# Side-chain changes in a minibinder against a Zoopagales RlpA-like protein

Target, an RlpA-like double-psi beta-barrel protein from Zoopagales, possibly a single domain: MRTFVSLVTLATAAAILSLQGADAATKSLMRRGQGTYYYMNGIPTACGEMHTDDELYAAVAYEWFTASNPNQDPICKKCALVRGPKGRVKVVVNDKCPTCTRDSIDLTPAAFDRIANRGDGRIQISWTFTAC

Starting binder, 93 residues: MTLEEAIEIVIKIMTKRLKEAGDDESAKVLKEQAAKFNENSDPNKVYYLPLFYREYARGFKRVKDSVTEEERELLQKAAEEIRKTILELWNSQ

A model of the two together, with the target as the first chain:
């Protein structure tokens, strides 16, 4: 009985810690910055991919890129959940924005339109990295 | 025109107009990216050309009403040469 109660307690504690850990990690990774939009212009992204203005993609500050070949950077496998005045959008991180501050994001027009009016140009955002 | 000439045209016109608009940071970034592309010792320098083009496009969006017609025509020709080179490199992979 004591050994069984201990095993059940450990399993319950592990499940609770997993949920609390995921929630805490999400809060600790919440970032505040500015959102803007840009055009793909039919050229490849820093991650070495071709995408369109109608896709949900983003450029991030150069500081997030660590590899000497940006096409192979670990950041290229990440998504971001971005919140703005009109809602939220999940985007694929795929490009580099050398003039962006650390926590600012430059969005495709389709992604920007999900969270703001296009005419606002530059908005306040909150965001975190997330699973694609 | 050559790729080098196209990059020089973009830098000359855009840094002037960005500085006049009070955007010294964007002018600085354009120059830095061109320098990294021109650096012979960097084996990844070719990956800076798409970044340079995008920073040009971001800057032009801010200053488009202040460029002259002659400048616009030069920028259009230069940007097309840069874009052509980017796509040639892409298609050769």

The site consists largely of target loops around Ile43, Pro70 and Pro98, with strands contributing Tyr37, Asp95, Lys96 and Asp106. Binder helix 3 supplies most contacts, flanked by helices 2 and 4. All structures and effects on binding are computed, not measured. Each variant is compared with the reference, the best design so far, which is retained unless a replacement is stated.

## Helix 3 and its neighbours

Against the target, Leu51→Tyr with Glu55→Ser makes for a much worse predicted binder. In the reference, Leu51 rests on target Ala46 and Lys96, and Glu55 hydrogen-bonds to target Thr99. The variant cannot be placed reliably, so its contacts are unknown.

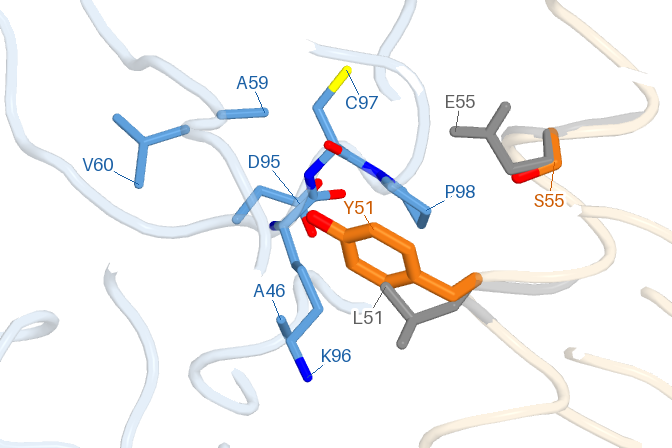
Leu51→Tyr and Glu55→Ser laid onto the earlier pose near target Ala46, Lys96 and Pro98, with old side chains gray, new ones orange and the target blue. Each close-up shows one of several predicted models, with close polar atoms joined by dashes; some don't hold up in repeat predictions, and the text doesn't count them.

If Gln33→Val, Asn44→His and Trp90→His are introduced, the prediction is impaired binding. Val33 gains contact with target Pro98, but His44 lacks the hydrogen bond to target Ser68. The smaller ring of His90 keeps target Pro44 and Met50 while losing Gly48 and Glu49.

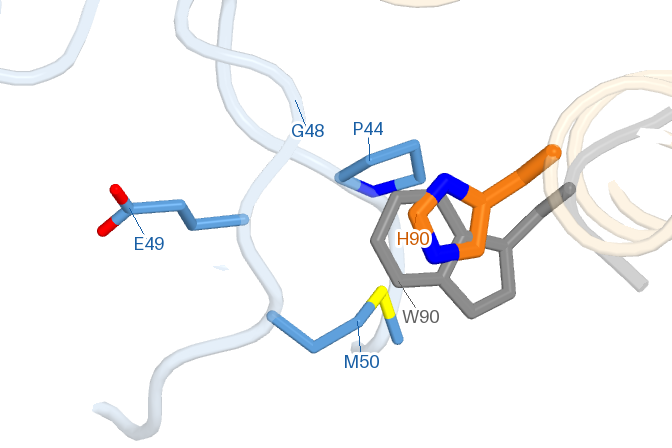
Trp90→His beside target Pro44, Gly48, Glu49 and Met50.

Gln33→Glu, Pro50→Val and Arg83→Glu together are expected to lower affinity sharply. No dependable pose emerges. Arg83 donates a hydrogen bond to the target's Asn41 backbone, which glutamate could not do, but the three changes cannot be separated.

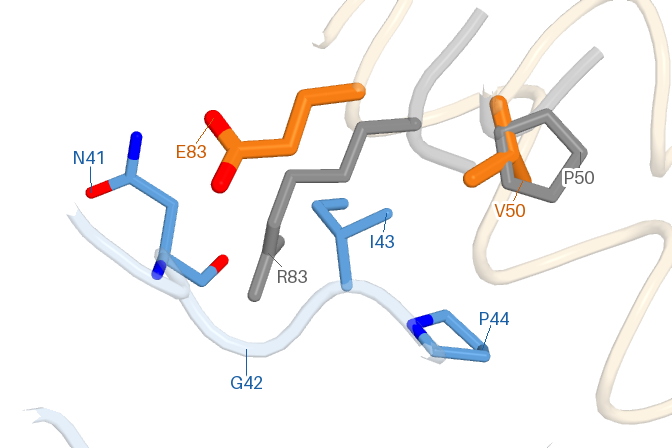
Arg83→Glu and Pro50→Val near target Asn41, Ile43 and Pro44.

## The target's Pro44 and Pro98 loops

Pro43→Glu, Pro50→Met and Glu55→Val make for a better predicted binder. Whereas Pro50 only grazes the target, Met50 lies against its Pro44 and Thr45. Val55 keeps contact with target Pro98 and Thr99 without the glutamate's hydrogen bond, and binder position 43 makes no lasting contact. A better nonpolar fit is a plausible cause. This variant becomes the reference.

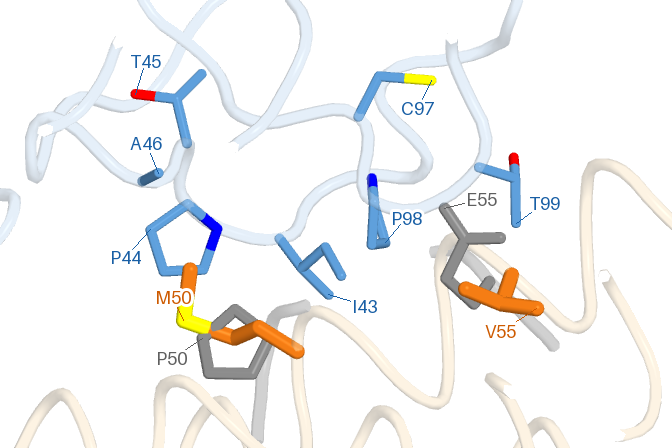
Glu55→Val and Pro50→Met near target Pro44, Thr45, Pro98 and Thr99.

With Met50→Leu and Ala57→Asn, binding is predicted to weaken. The shorter, branched leucine keeps target Pro44 but loses Thr45, suggesting that methionine's reach matters. Position 57 only skims target Asn41 in either form.

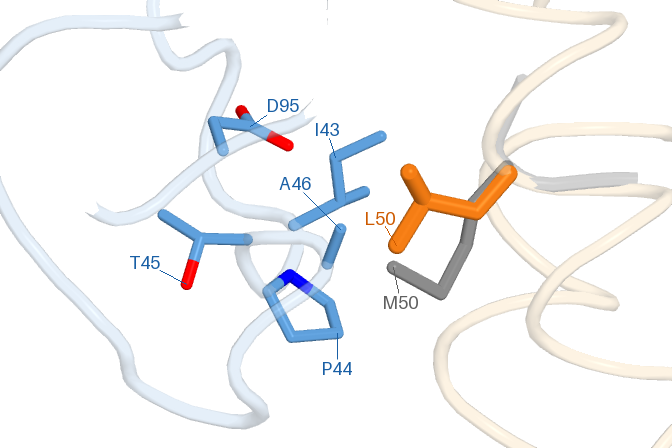
Met50→Leu beside target Pro44 and Thr45.

Tyr53→Leu with Val55→Ile is expected to reduce affinity greatly. Leu53 keeps target Ile43 but loses Asn41, and Ile55 keeps target Pro98 but loses Thr99. Both are hydrophobic, so shape appears to matter as well as greasiness.

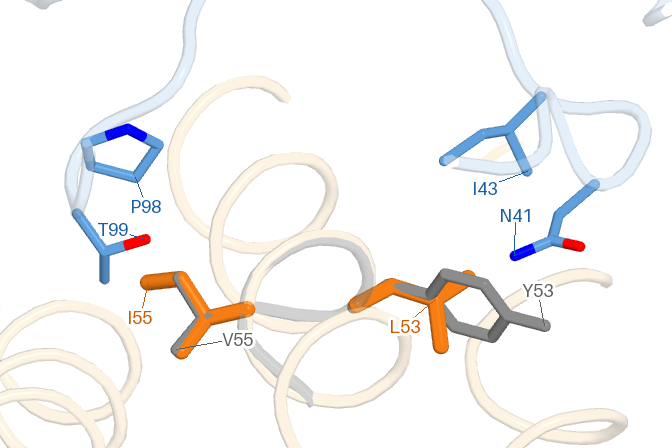
Val55→Ile and Tyr53→Leu near target Asn41, Ile43, Pro98 and Thr99.

## The target's Asn71 and Asn41 loops

Tyr47→Phe, Val55→Ile and Lys61→Ala make for a far worse binder in the model. Without a hydroxyl, Phe47 cannot hydrogen-bond to target Asn71. Ile55 again misses target Thr99, and Ala61 gives up the lysine's packing and backbone hydrogen bond at target Tyr37. Any of these losses could contribute.

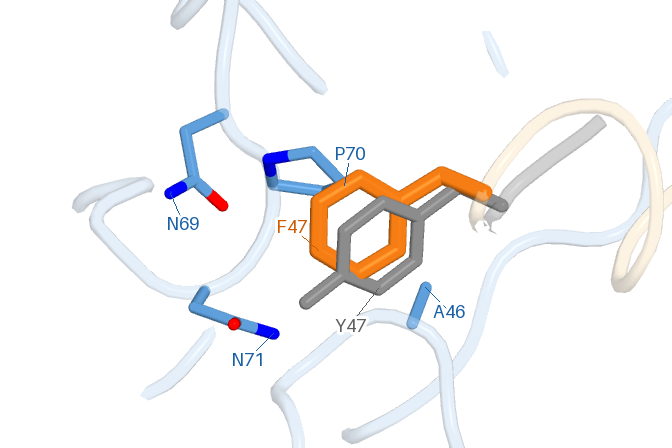
Tyr47→Phe beside target Pro70 and Asn71.

If Lys45→Ala and Tyr47→Gln are introduced, the computed verdict is improved binding. Gln47 preserves the contact with target Pro70 and the hydrogen bond to Asn71, and adds packing and a backbone hydrogen bond at target Ala46. Its flexible amide thus bridges two loops, the likelier explanation because position 45 stays clear of the target. Both changes enter the reference.

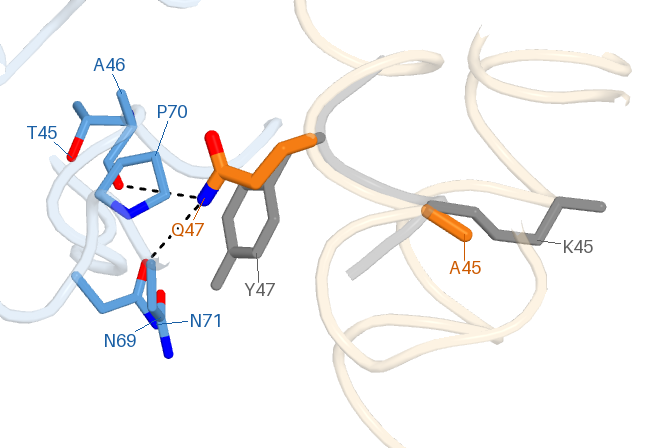
Tyr47→Gln and Lys45→Ala near target Ala46, Pro70 and Asn71.

Tyr53→Gln with Arg83→Asn is expected to lower affinity substantially. Gln53 only brushes target Ile43, where the ring covered both Asn41 and Ile43. Asn83 still meets target Ile43 but lacks the hydrogen bond that arginine makes to the Asn41 backbone in this reference.

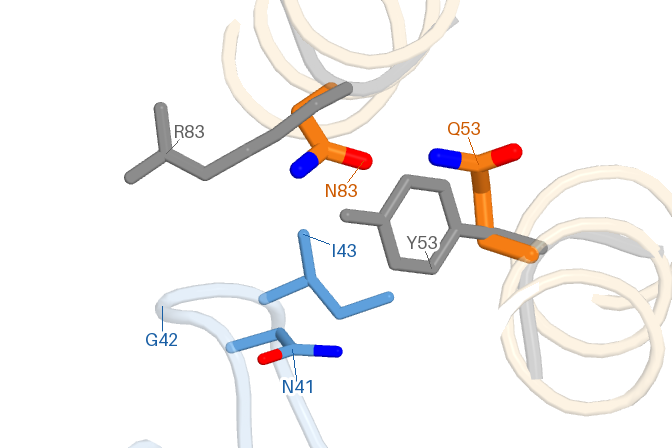
Arg83→Asn and Tyr53→Gln beside target Asn41 and Ile43.

Asn38→Tyr, Tyr53→Phe and Lys61→Leu leave the predicted strength of binding about the same. Phe53 reproduces tyrosine's packing on target Asn41 and Ile43, suggesting that the hydroxyl is dispensable. Leu61 trades target Tyr37 for Tyr39, while binder position 38 stays off the interface. The reference stands.

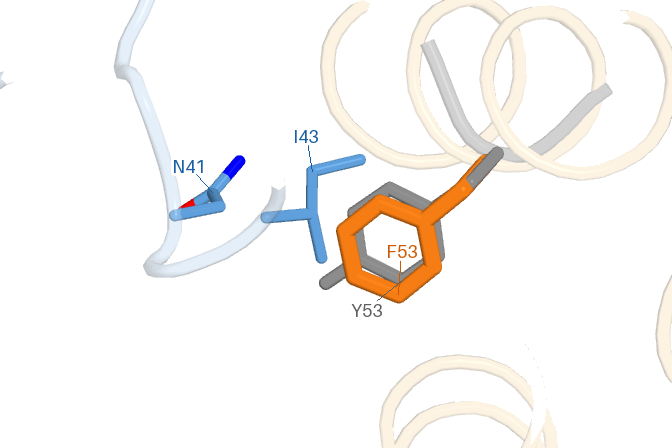
Tyr53→Phe against target Asn41 and Ile43.

## The centre of helix 3 and the outer helices

If Glu43→Ala, Gln47→His and Arg54→Ala are introduced, weaker binding is predicted. Arg54 forms a salt bridge with target Asp95 and hydrogen-bonds to the backbone of target Tyr39, Met40, Ile43 and Pro44, whereas alanine merely touches target Pro98. His47 retains only target Pro70, and Ala43 loses a marginal contact with target Asn69. The lost polar network probably accounts for much of the decline.

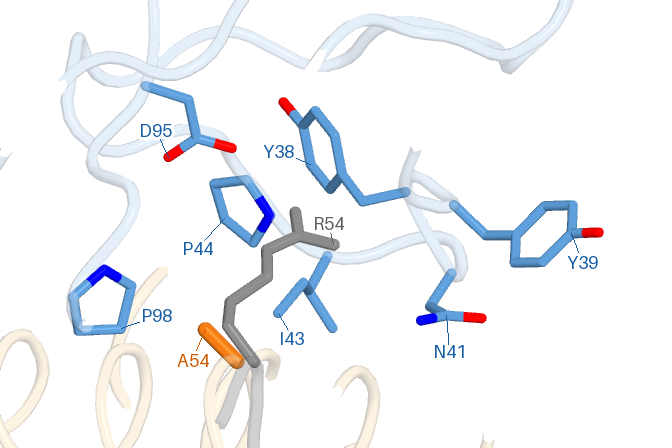
Arg54→Ala among target Tyr39, Ile43, Pro44, Asp95 and Pro98.

Leu51→Met with Val55→Asn is expected to lower affinity. Met51 contacts target Lys96 and Pro98 just as leucine does. The polar Asn55, like isoleucine earlier, loses target Thr99 and is the more evident suspect.

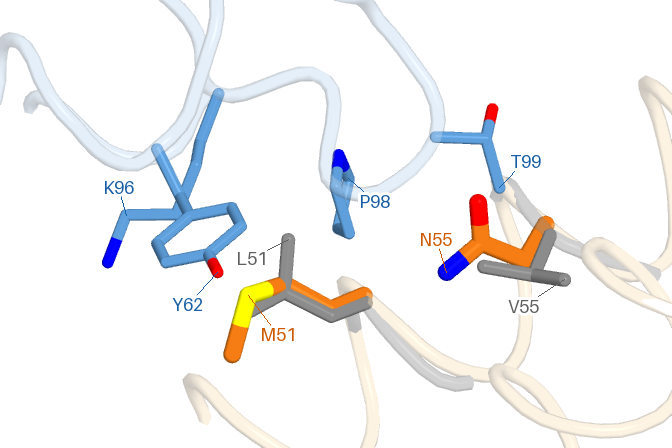
Leu51→Met and Val55→Asn near target Lys96, Pro98 and Thr99.

Tyr53→Asn and Trp90→Leu make for a much poorer predicted binder. The model finds no trustworthy placement. Both changes remove aromatic surface, from target Asn41 and Ile43 on one side and Pro44 and Met50 on the other, which may leave this loop region poorly held.

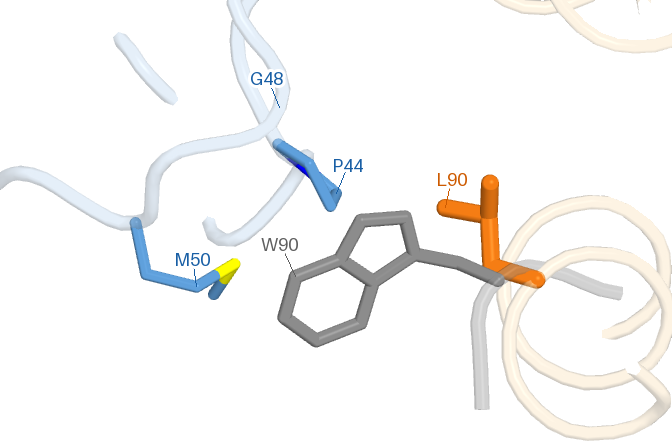
Trp90→Leu near target Pro44, Gly48 and Met50.

With Val29→Leu and Trp90→Leu, the prediction is severely impaired binding. Leu29 keeps target Thr99 but loses Pro98, and Leu90 keeps target Pro44 but loses Met50. Binder Asn44 and Gln47 also lose their backbone hydrogen bonds to target Ser68 and Ala46, hinting at a wider shift in the fit.

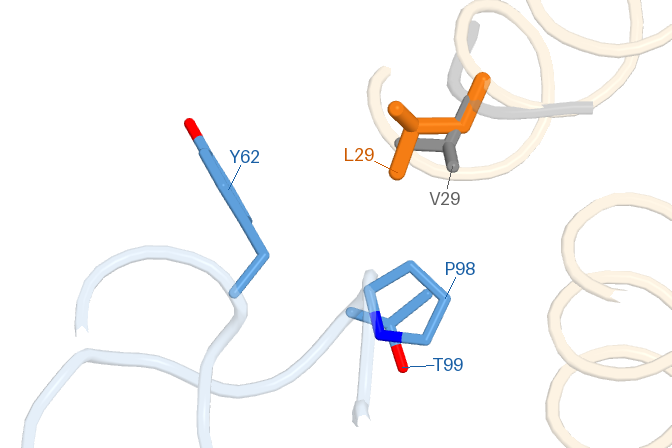
Val29→Leu near target Pro98 and Thr99.

## Along the binder's helix 3 face

Gln33→Leu, Leu51→Phe and Arg62→Lys are expected to cut affinity sharply. Phe51 adds contact with target Ala46, while binder Gln47 stops packing there and Asn44 loses its bond to target Ser68, so the ring may crowd its neighbours. Leu33 hardly reaches target Pro98, and Lys62 keeps a positive charge near target Arg122.

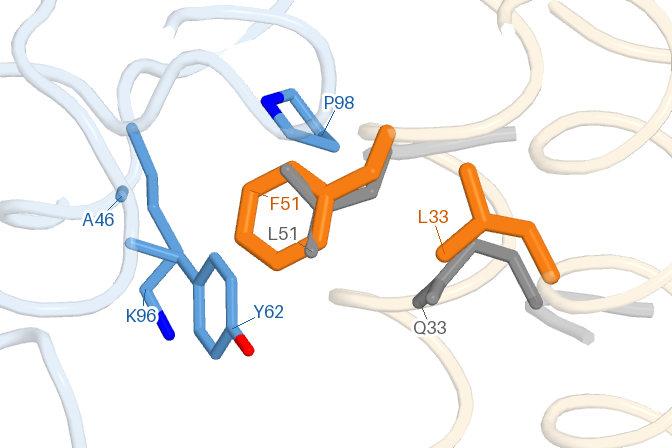
Leu51→Phe and Gln33→Leu near target Ala46, Lys96 and Pro98.

Tyr53→Trp with Lys61→Phe makes for a worse modelled binder. Trp53 still covers target Asn41 and Ile43, but Phe61 makes no lasting contact. Although binder Arg58 takes over hydrogen bonding to the target's Tyr37 backbone, Val29 loses target Thr99. The contacts do not settle which change is responsible.

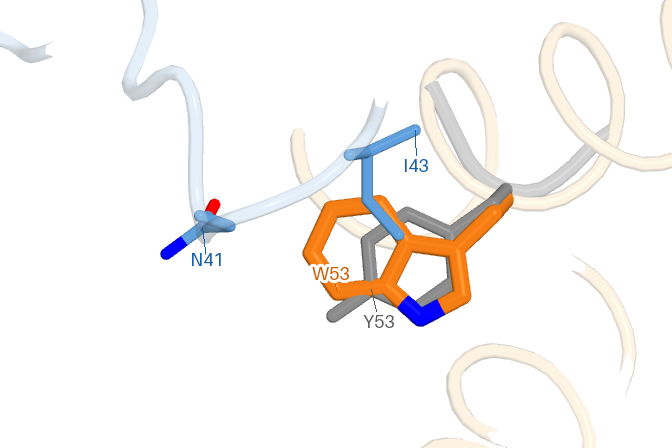
Tyr53→Trp against target Asn41 and Ile43.

If Gln47→Ile, Arg54→Gly and Arg62→Glu are introduced, binding is predicted to fall steeply. Glu62 replaces a like-charge pairing with a salt bridge to target Arg122. That apparently cannot offset Ile47, which cannot hydrogen-bond to target Ala46 or Asn71, and Gly54, which abandons all of arginine's contacts and may loosen the helix.

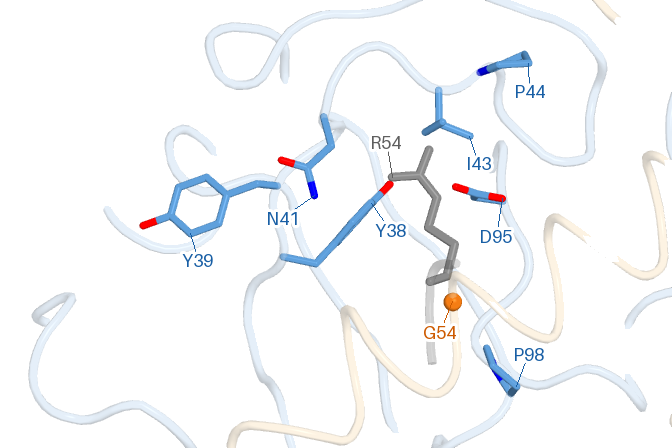
Arg54→Gly among target Tyr39, Ile43, Pro44 and Asp95.

Gln47→Tyr, Tyr53→Phe and Lys61→Leu are expected to lower affinity greatly. Tyr47 hydrogen-bonds to target Asn71 but loses Ala46. Phe53 and Leu61 make the same contacts as when they were tolerated alongside Asn38→Tyr, which points to the loss of glutamine as the likely cause.

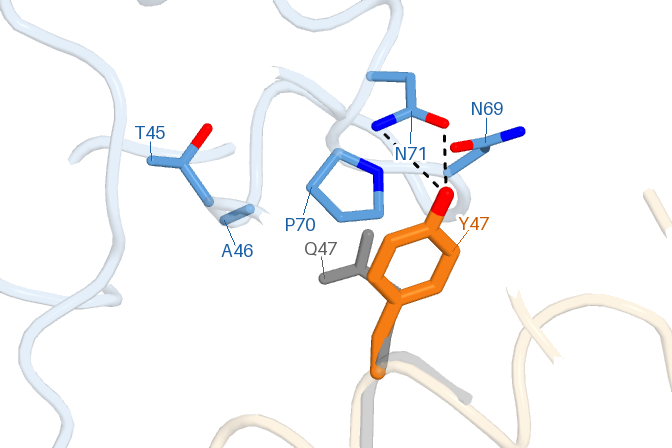
Gln47→Tyr near target Ala46, Pro70 and Asn71.

## What the predictions favor

The best design carries Pro43→Glu, Lys45→Ala, Tyr47→Gln, Pro50→Met and Glu55→Val. It has a confidently modelled interface and is predicted to bind better than the start.

Final binder: MTLEEAIEIVIKIMTKRLKEAGDDESAKVLKEQAAKFNENSDENAVQYLMLFYRVYARGFKRVKDSVTEEERELLQKAAEEIRKTILELWNSQ

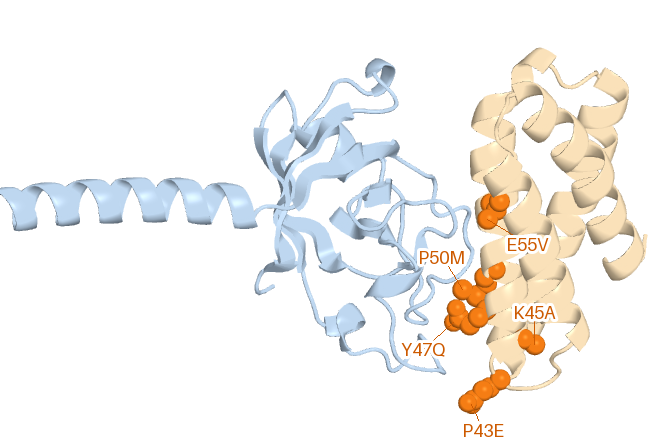
The final complex, with the target pale blue, the binder pale orange and side chains that differ from the start as orange spheres.

The predictions favor polar side chains that reach the target's exposed loop backbone. Binder Arg54 does so centrally while pairing with target Asp95, Gln47 links target Ala46 to Asn71, and Arg83 reaches target Asn41. Binder Arg58, never varied, pairs with target Asp106.

Around these, the models prefer closely fitted nonpolar groups: binder Met50 on target Pro44 and Thr45, Leu51 on target Lys96 and Pro98, and valines at 29 and 55 on target Pro98 and Thr99. Aromatic rings suit the rest, with tyrosine or phenylalanine at binder position 53 over target Asn41 and Ile43, and Trp90 over target Pro44 and Met50.

The changes to avoid appear to be shortening Arg54 or Arg83, replacing Gln47, putting rings at 51, enlarging either valine, and removing the aromatic bulk at 53 or 90. Because every variant combines changes, these preferences remain inferences.